# Shaping a minibinder for a head-to-tail stopper

The target is a head-to-tail stopper protein from an unclassified Bosea, or possibly one domain of it.

Target sequence: MSAFDDLDAMALDVAVGVFGDPCTIYPMKPGPAGRNGPTVEDESRDPLDDVPVIRSRWSERLQIGGQGMPTPTGAHKQGVAGQRHVASVKIVDLPWRPRQGDELAYNDDPGVRFRISEPMPDGLAGLHLGLTRIS

Starting binder, 67 residues: NELLYILDVAKEKSADSPEFSQKYRESMKRVEQMPAKSPEEIAKLQLKVIKELAEHYKKLKKEEANQ

Predicted starting complex, target first:
Amino acid sequence: MSAFDDLDAMALDVAVGVFGDPCTIYPMKPGPAGRNGPTVEDESRDPLDDVPVIRSRWSERLQIGGQGMPTPTGAHKQGVAGQRHVASVKIVDLPWRPRQGDELAYNDDPGVRFRISEPMPDGLAGLHLGLTRIS
Amino acid sequence: NELLYILDVAKEKSADSPEFSQKYRESMKRVEQMPAKSPEEIAKLQLKVIKELAEHYKKLKKEEANQ
């Protein structure tokens, strides 16, 4: 890959190490009511504990191909009153890749739960997790 | 655009500390004042600034924890 990919990976590594906060990622799957119902724990994957992630807001700089972060509505702009949360993580810190519908909680505030709306790869080293608060 | 995103994260963290905010602004002036260079040279300076900001932030958090 290009020299920019190396620089990006080094920057992410430094940033996660200093600005990162630990979280827990819970694997989820569709429940008995199917895809339209509530999710349940996916026992085929172990929860990921103590994953260091940068907790931040959505940024135009996370645009893939210059079009912005994908959403279920197809829009890459934020809602008027809404605040979009992002968790940024190094791929090497993930034994498995979080999927849409998985859940995340920061260790310092475990009463607040987020659903991963869409994981967004960024180069070869990083993954940005769009988050929607559910609790 | 990963380097710029990381700089934005540092900017967000600067809201928590006047000392870090000053360091952030000083470091960004160095990037802005760089003579016109290739995109690769600009990215290398951005990475250097990110490392310096991260080190400064780490030092401040260590001092905060020791009070």

The target's site combines a largely nonpolar helical face, running from A3 to F19, with a neighbouring strand region that includes I54 to W58, S88, D122 and H128. The binder meets it with helices 1 and 3.

All structures and outcomes here are a model's predictions, and none has been verified by measurement. Each round edits the running best binder, and only rounds that improve on it are carried forward.

## Round 1

Problem: After F20V, does the binder hold the target more or less avidly?

Solution: Less avidly, the model predicts. The binder's F20, in helix 2, rests against target F19. The shorter valine loses that contact, as does binder V9, which may leave the target's ring poorly covered.

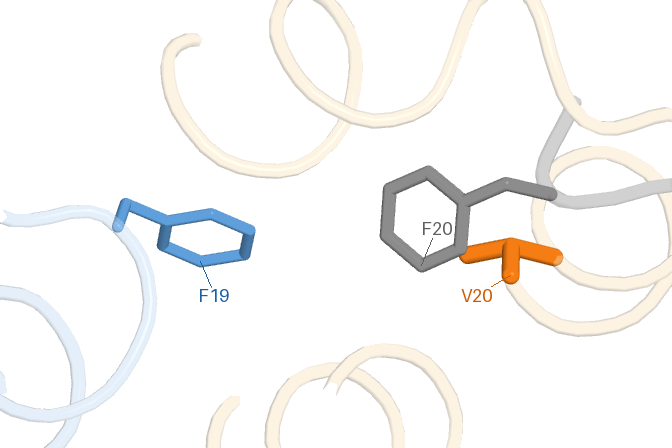
F20V beside target F19, with the old side chain gray, the new one orange and target residues blue. Each close-up shows one of several predicted models, with close polar atoms joined by dashes; the text goes by what most predictions agree on, which may be fewer bonds.

## Round 2

Problem: Is the A54R variant predicted to bind more strongly?

Solution: No, it appears to bind far more weakly, and the model cannot place it reliably. The small alanine in helix 3 lies against target V18, a nonpolar spot that probably cannot accommodate a long, charged arginine.

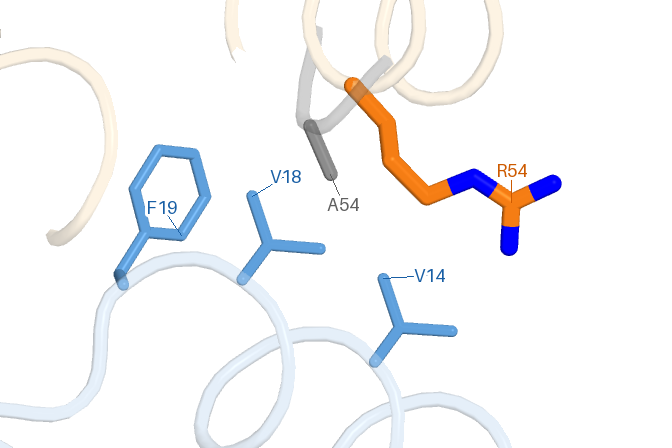
A54R with target V14, V18 and F19.

## Round 3

Problem: How is binding affected by N1S?

Solution: Positively, in the prediction, so S1 joins the running best. The binder's terminal asparagine only grazes target R61, and serine grazes target D8, R61 and I64. Such faint contacts do not explain the gain.

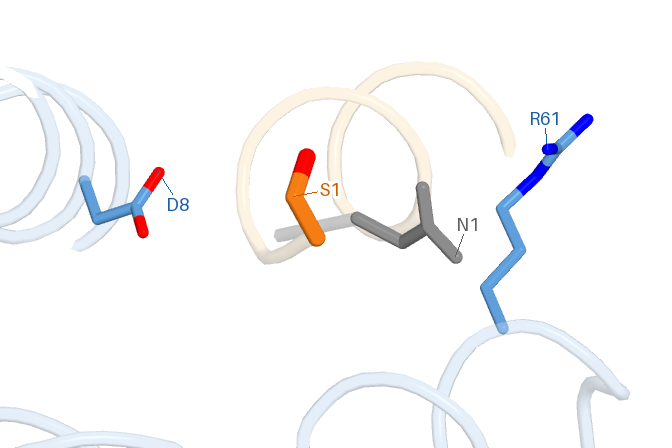
N1S with target D8 and R61.

## Round 4

Problem: Which direction does affinity move with E2N, L4N and P39R?

Solution: Predicted affinity moves upward, and all three are kept. The binder's E2, early in helix 1, sits near the like-charged target D122. Neutral N2 instead hydrogen-bonds to target D8 and D122, plausibly relieving repulsion. Binder N4 gives up leucine's contact with target R61, while binder R39, S1 and L3 settle against target F4. No edit can be credited alone.

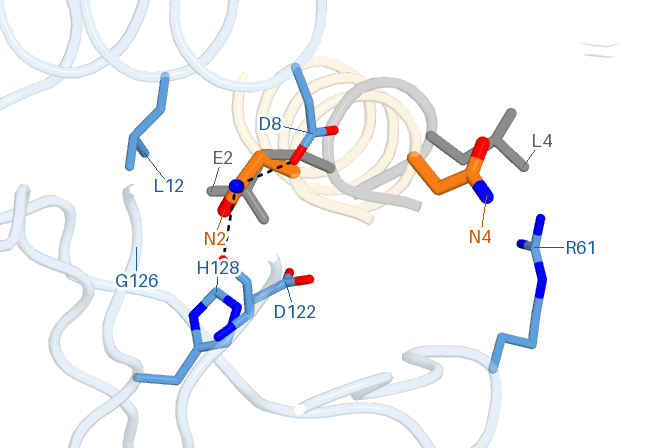
E2N and L4N with target D8, L12, R61, D122, G126 and H128.

## Round 5

Problem: After E12D, does the binder hold the target more or less avidly?

Solution: Apparently neither; modelled binding looks unchanged. The binder's E12 only brushes target S56 and R57 at this stage, so the shorter aspartate probably sacrifices little by falling out of reach.

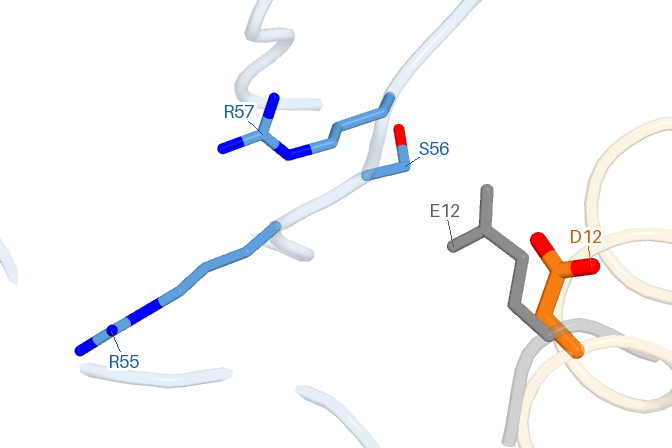
E12D with target R55, S56 and R57.

## Round 6

Problem: Is the variant with E12L, E40Y, K51D and A54G predicted to bind more strongly?

Solution: No, it appears to bind far more weakly. Binder Y40 extends its reach from target A3 to F4 and L7, but binder L12 makes no lasting contact. Binder D51 and G54 nearly let go of target V14 and V18, and glycine may also destabilize helix 3.

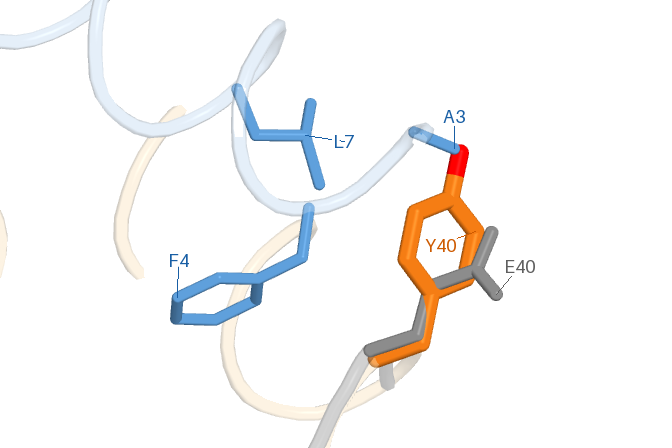
E40Y with target A3, F4 and L7.

## Round 7

Problem: How is binding affected by K51Y?

Solution: Negatively, according to the model. Lysine and tyrosine both lie against target V14, so the local contacts offer no explanation. Farther away, the backbone of binder N2 loses its hydrogen bond to target D122.

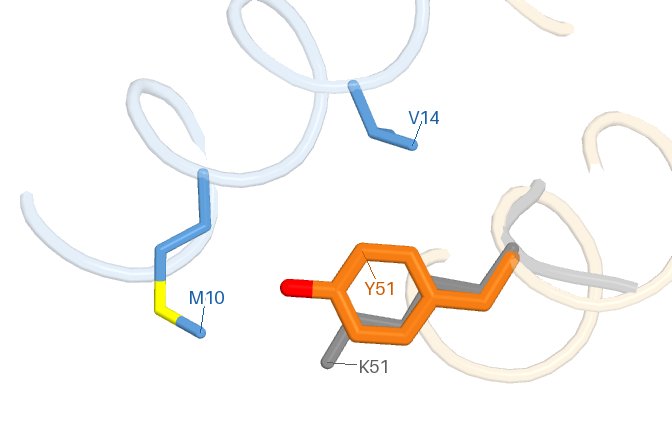
K51Y with target M10 and V14.

## Round 8

Problem: Which direction does affinity move with N2D, V9I and A54T?

Solution: Downward, as computed. Binder I9 keeps valine's contacts with target F19 and I54, and binder T54 adds target V14 and F19. Binder D2, however, loses asparagine's hydrogen bonds to target D8 and D122. Repulsion between acids is a plausible cause, though it is not isolated here.

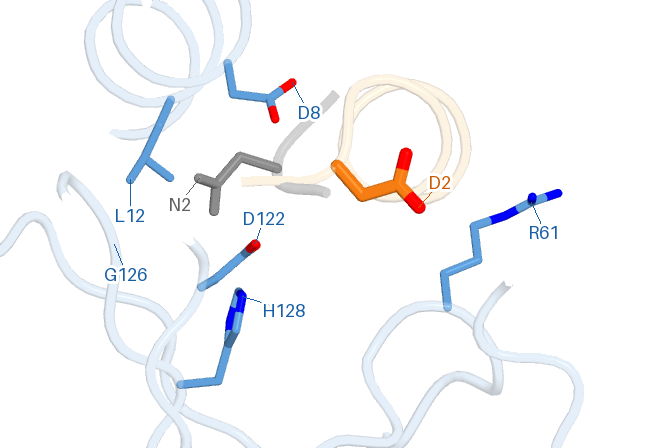
N2D with target D8, L12, R61, D122, G126 and H128.

## Round 9

Problem: After K13R and I42M, does the binder hold the target more or less avidly?

Solution: More avidly, the model suggests, and both edits are kept. Binder R13, in helix 1, retains lysine's contact with target F19 and adds a hydrogen bond to the backbone of target R55. Neither residue at binder position 42 steadily touches the target, so arginine is the likelier, though unproven, contributor.

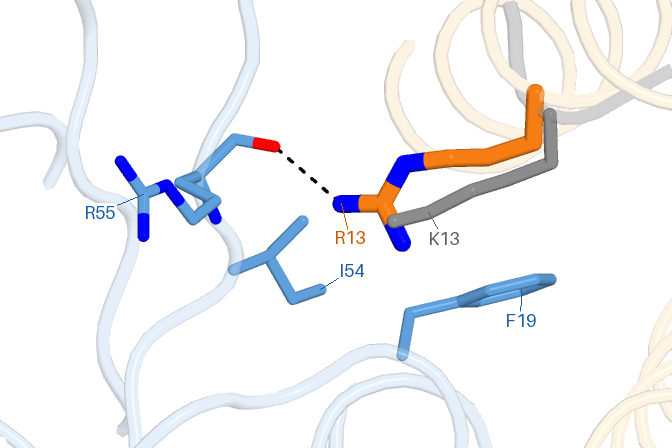
K13R with target F19, I54 and R55.

## Round 10

Problem: Is the variant with N2R, R39L, E40I and K51M predicted to bind more strongly?

Solution: No, it appears much weaker. Binder R2 forms a salt bridge with target D122, L39 and I40 touch target F4, and M51 stays against target V14. Yet the binder's S1 and L3 lose backbone hydrogen bonds to target D122 and D8, which may outweigh the new charge pair.

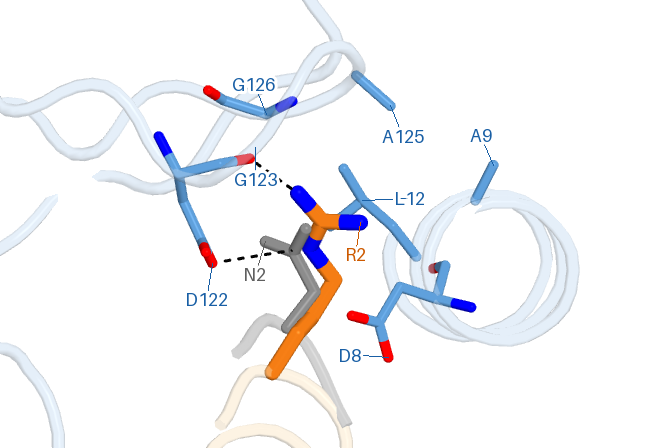
N2R with target D8, A9, L12, D122, G123, A125 and G126.

## Round 11

Problem: How is binding affected by Y5F?

Solution: It isn't, really, in the prediction, so tyrosine stays. Phenylalanine loses the hydrogen bonds to target S56 and S88 but still nestles against target I54, S88 and H128. The ring seems to matter more than its hydroxyl.

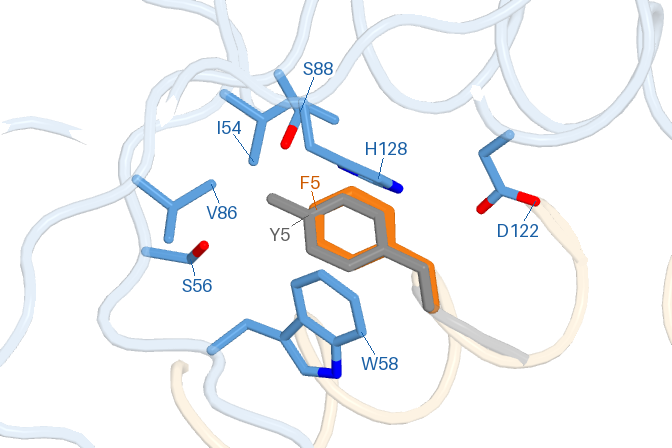
Y5F with target I54, S56, W58, V86, S88, D122 and H128.

## Round 12

Problem: Which direction does affinity move with S1A, N2D, E12D and R13K?

Solution: Predicted affinity moves sharply downward. Binder A1 and D2 lose the hydrogen bonds to target D122, and D2 brings a like charge near it. Binder D12 and K13 lose bonds to the backbone of target R57 and R55. Helix 1 thus loosens at both ends, which probably explains the drop.

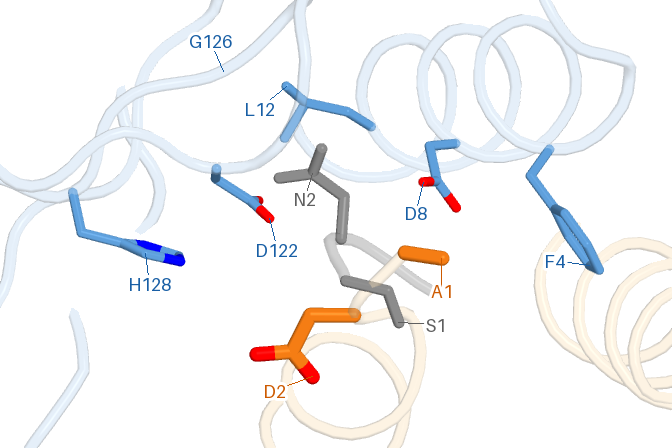
N2D and S1A with target F4, D8, L12, D122, G126 and H128.

## Round 13

Problem: After I6L, A43F, A54I and Y57A, does the binder hold the target more or less avidly?

Solution: Far less avidly, the model predicts, with no trustworthy placement. In the running best, binder I6 meets target A11, L12 and A15, binder A43 meets target F4 and L7, and binder A54 and Y57 meet target V18. Enlarging the alanines may crowd the interface, while removing tyrosine may uncover target V18 and F19.

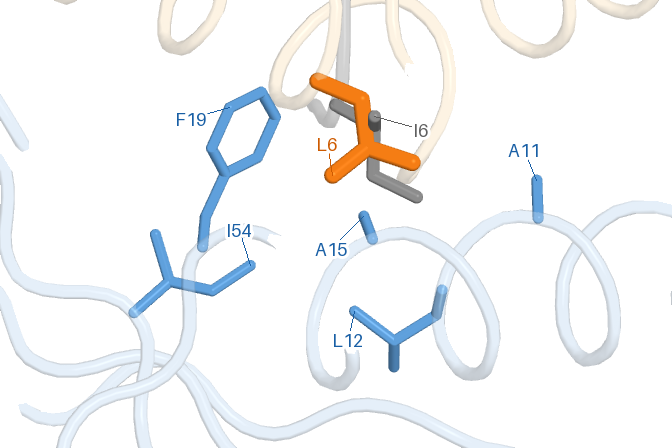
I6L with target A11, L12, A15, F19 and I54.

## Round 14

Problem: Is the variant with N2E, R13K, S14I and K51Q predicted to bind more strongly?

Solution: No, it appears far weaker, and its position on the target is uncertain. Two edits undo earlier changes, returning an acid to the position beside target D122 and removing the arginine that bonds to target R55. Binder S14 has no lasting contact to lose, while K51 lies against target V14. Each edit's share is unknown.

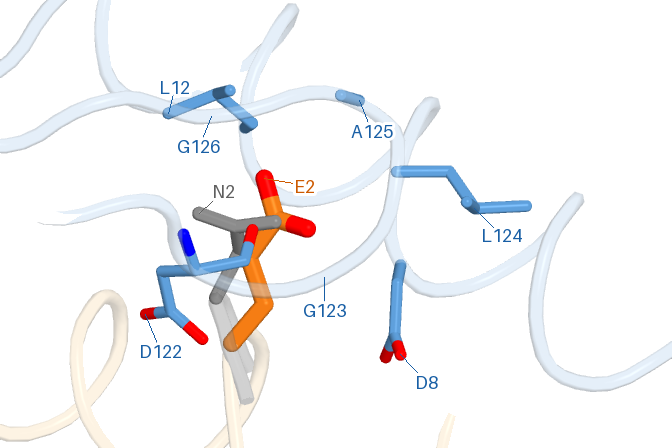
N2E with target D8, L12, D122, G123, L124, A125 and G126.

## Round 15

Problem: How is binding affected by Y5F, I6A, A10F and F20L?

Solution: Positively, as modelled, and all four are kept. Binder F5 adds contact with target L12, while the smaller A6 retains only target A11. Binder F10 rests against target F19, which alanine only skimmed, and may compensate for L20 losing that contact. Since Y5F alone is neutral, the gain probably needs at least one other edit.

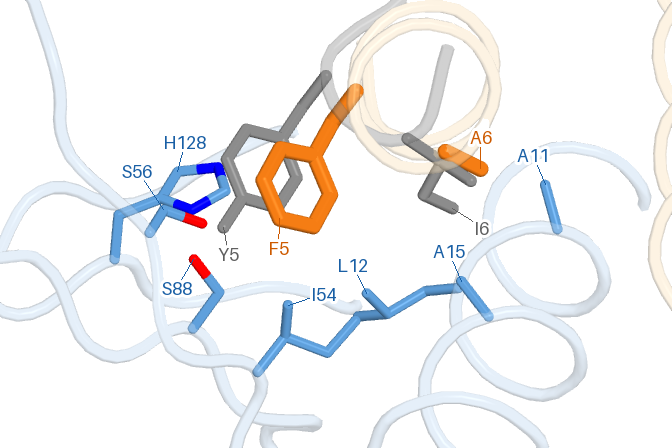
Y5F and I6A with target A11, L12, A15, I54, S56, S88 and H128.

## Round 16

Problem: Which direction does affinity move with V9A, F10S and K44D?

Solution: Steeply downward, by prediction. Binder A9 loses target I54 and scarcely reaches target F19, which S10 still touches with a small, polar side chain. Binder D44 nearly loses target L7, and binder L47 lets go of it. Thinner nonpolar cover is the likely cost.

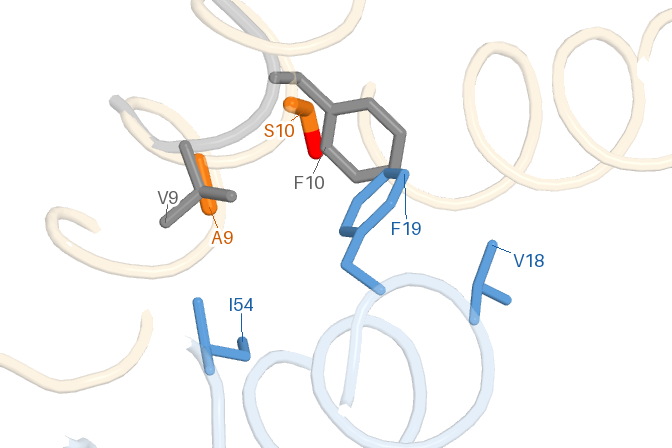
V9A and F10S with target V18, F19 and I54.

## Round 17

Problem: After N2Y and F5E, does the binder hold the target more or less avidly?

Solution: Much less avidly, the model suggests. Binder Y2 keeps contact with target D8, L12 and D122 and reaches target G126. Binder E5 hydrogen-bonds to target H128, but replaces a well-seated ring with a negative charge near target D122, probably a poor exchange.

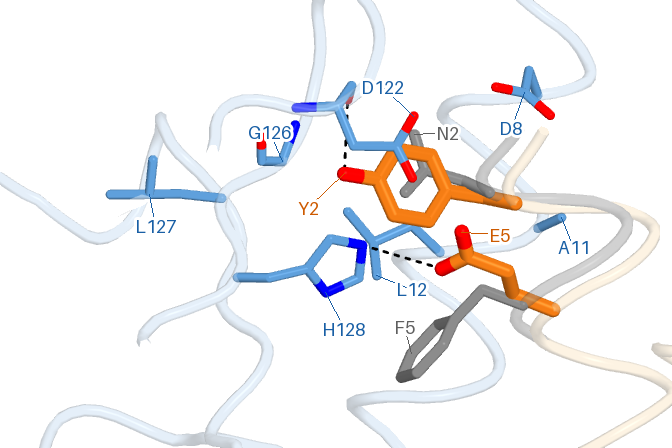
N2Y and F5E with target D8, A11, L12, D122, G126, L127 and H128.

## Round 18

Problem: Is the variant with N2Y, E40K, A54T and Y57E predicted to bind more strongly?

Solution: No, it appears far weaker. Binder Y2 bonds to the backbone of target D122, G126 and L127, and T54 presses against target V14 and V18. However, binder K40 only grazes target A3 and L7, E57 loses target V18, and S1 loses its bond to target D122. These losses may outweigh the added contacts.

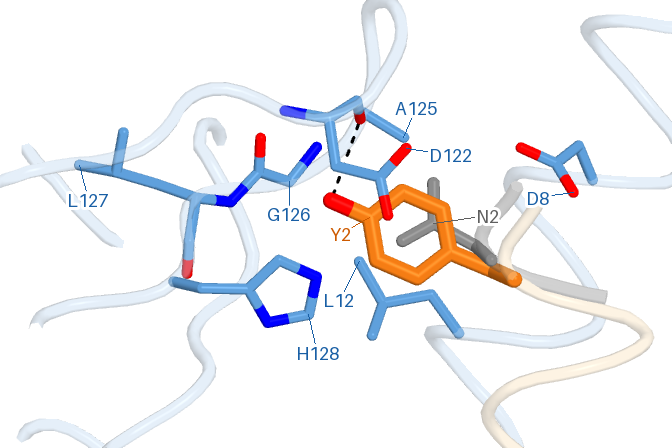
N2Y with target D8, L12, D122, A125, G126, L127 and H128.

## What this target wants

The best design comes from round 15 and carries N1S, E2N, L4N, Y5F, I6A, A10F, K13R, F20L, P39R and I42M. It is predicted to bind far better than the start, with a confidently modelled interface.

Final binder: SNLNFALDVFKERSADSPELSQKYRESMKRVEQMPAKSREEMAKLQLKVIKELAEHYKKLKKEEANQ

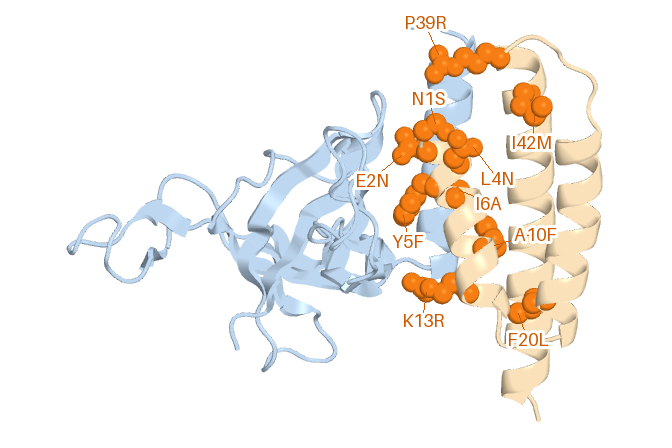
The whole final complex, with the target pale blue, the binder pale orange and side chains that differ from the start as orange spheres.

The predictions favor a binder that begins with small, neutral, polar S1 and N2, which join L3 in hydrogen-bonding around target D8 and D122. They favor an aromatic ring at binder position 5, against target I54 and H128. Binder V9 and F10 give nonpolar cover to target F19, and R13 reaches the backbone of target R55.

Along the binder's helix 3, they favor keeping A43, K44 and L47 against target L7, I50 and K51 against target V14, and Y57 against target V18 and F19, with a small alanine at position 54.

They disfavor acids at binder positions 2 and 5, bulky residues at position 2, thinner cover over target F19, and replacing binder K51 or A54. Much of this rests on grouped edits, so individual preferences remain inferences.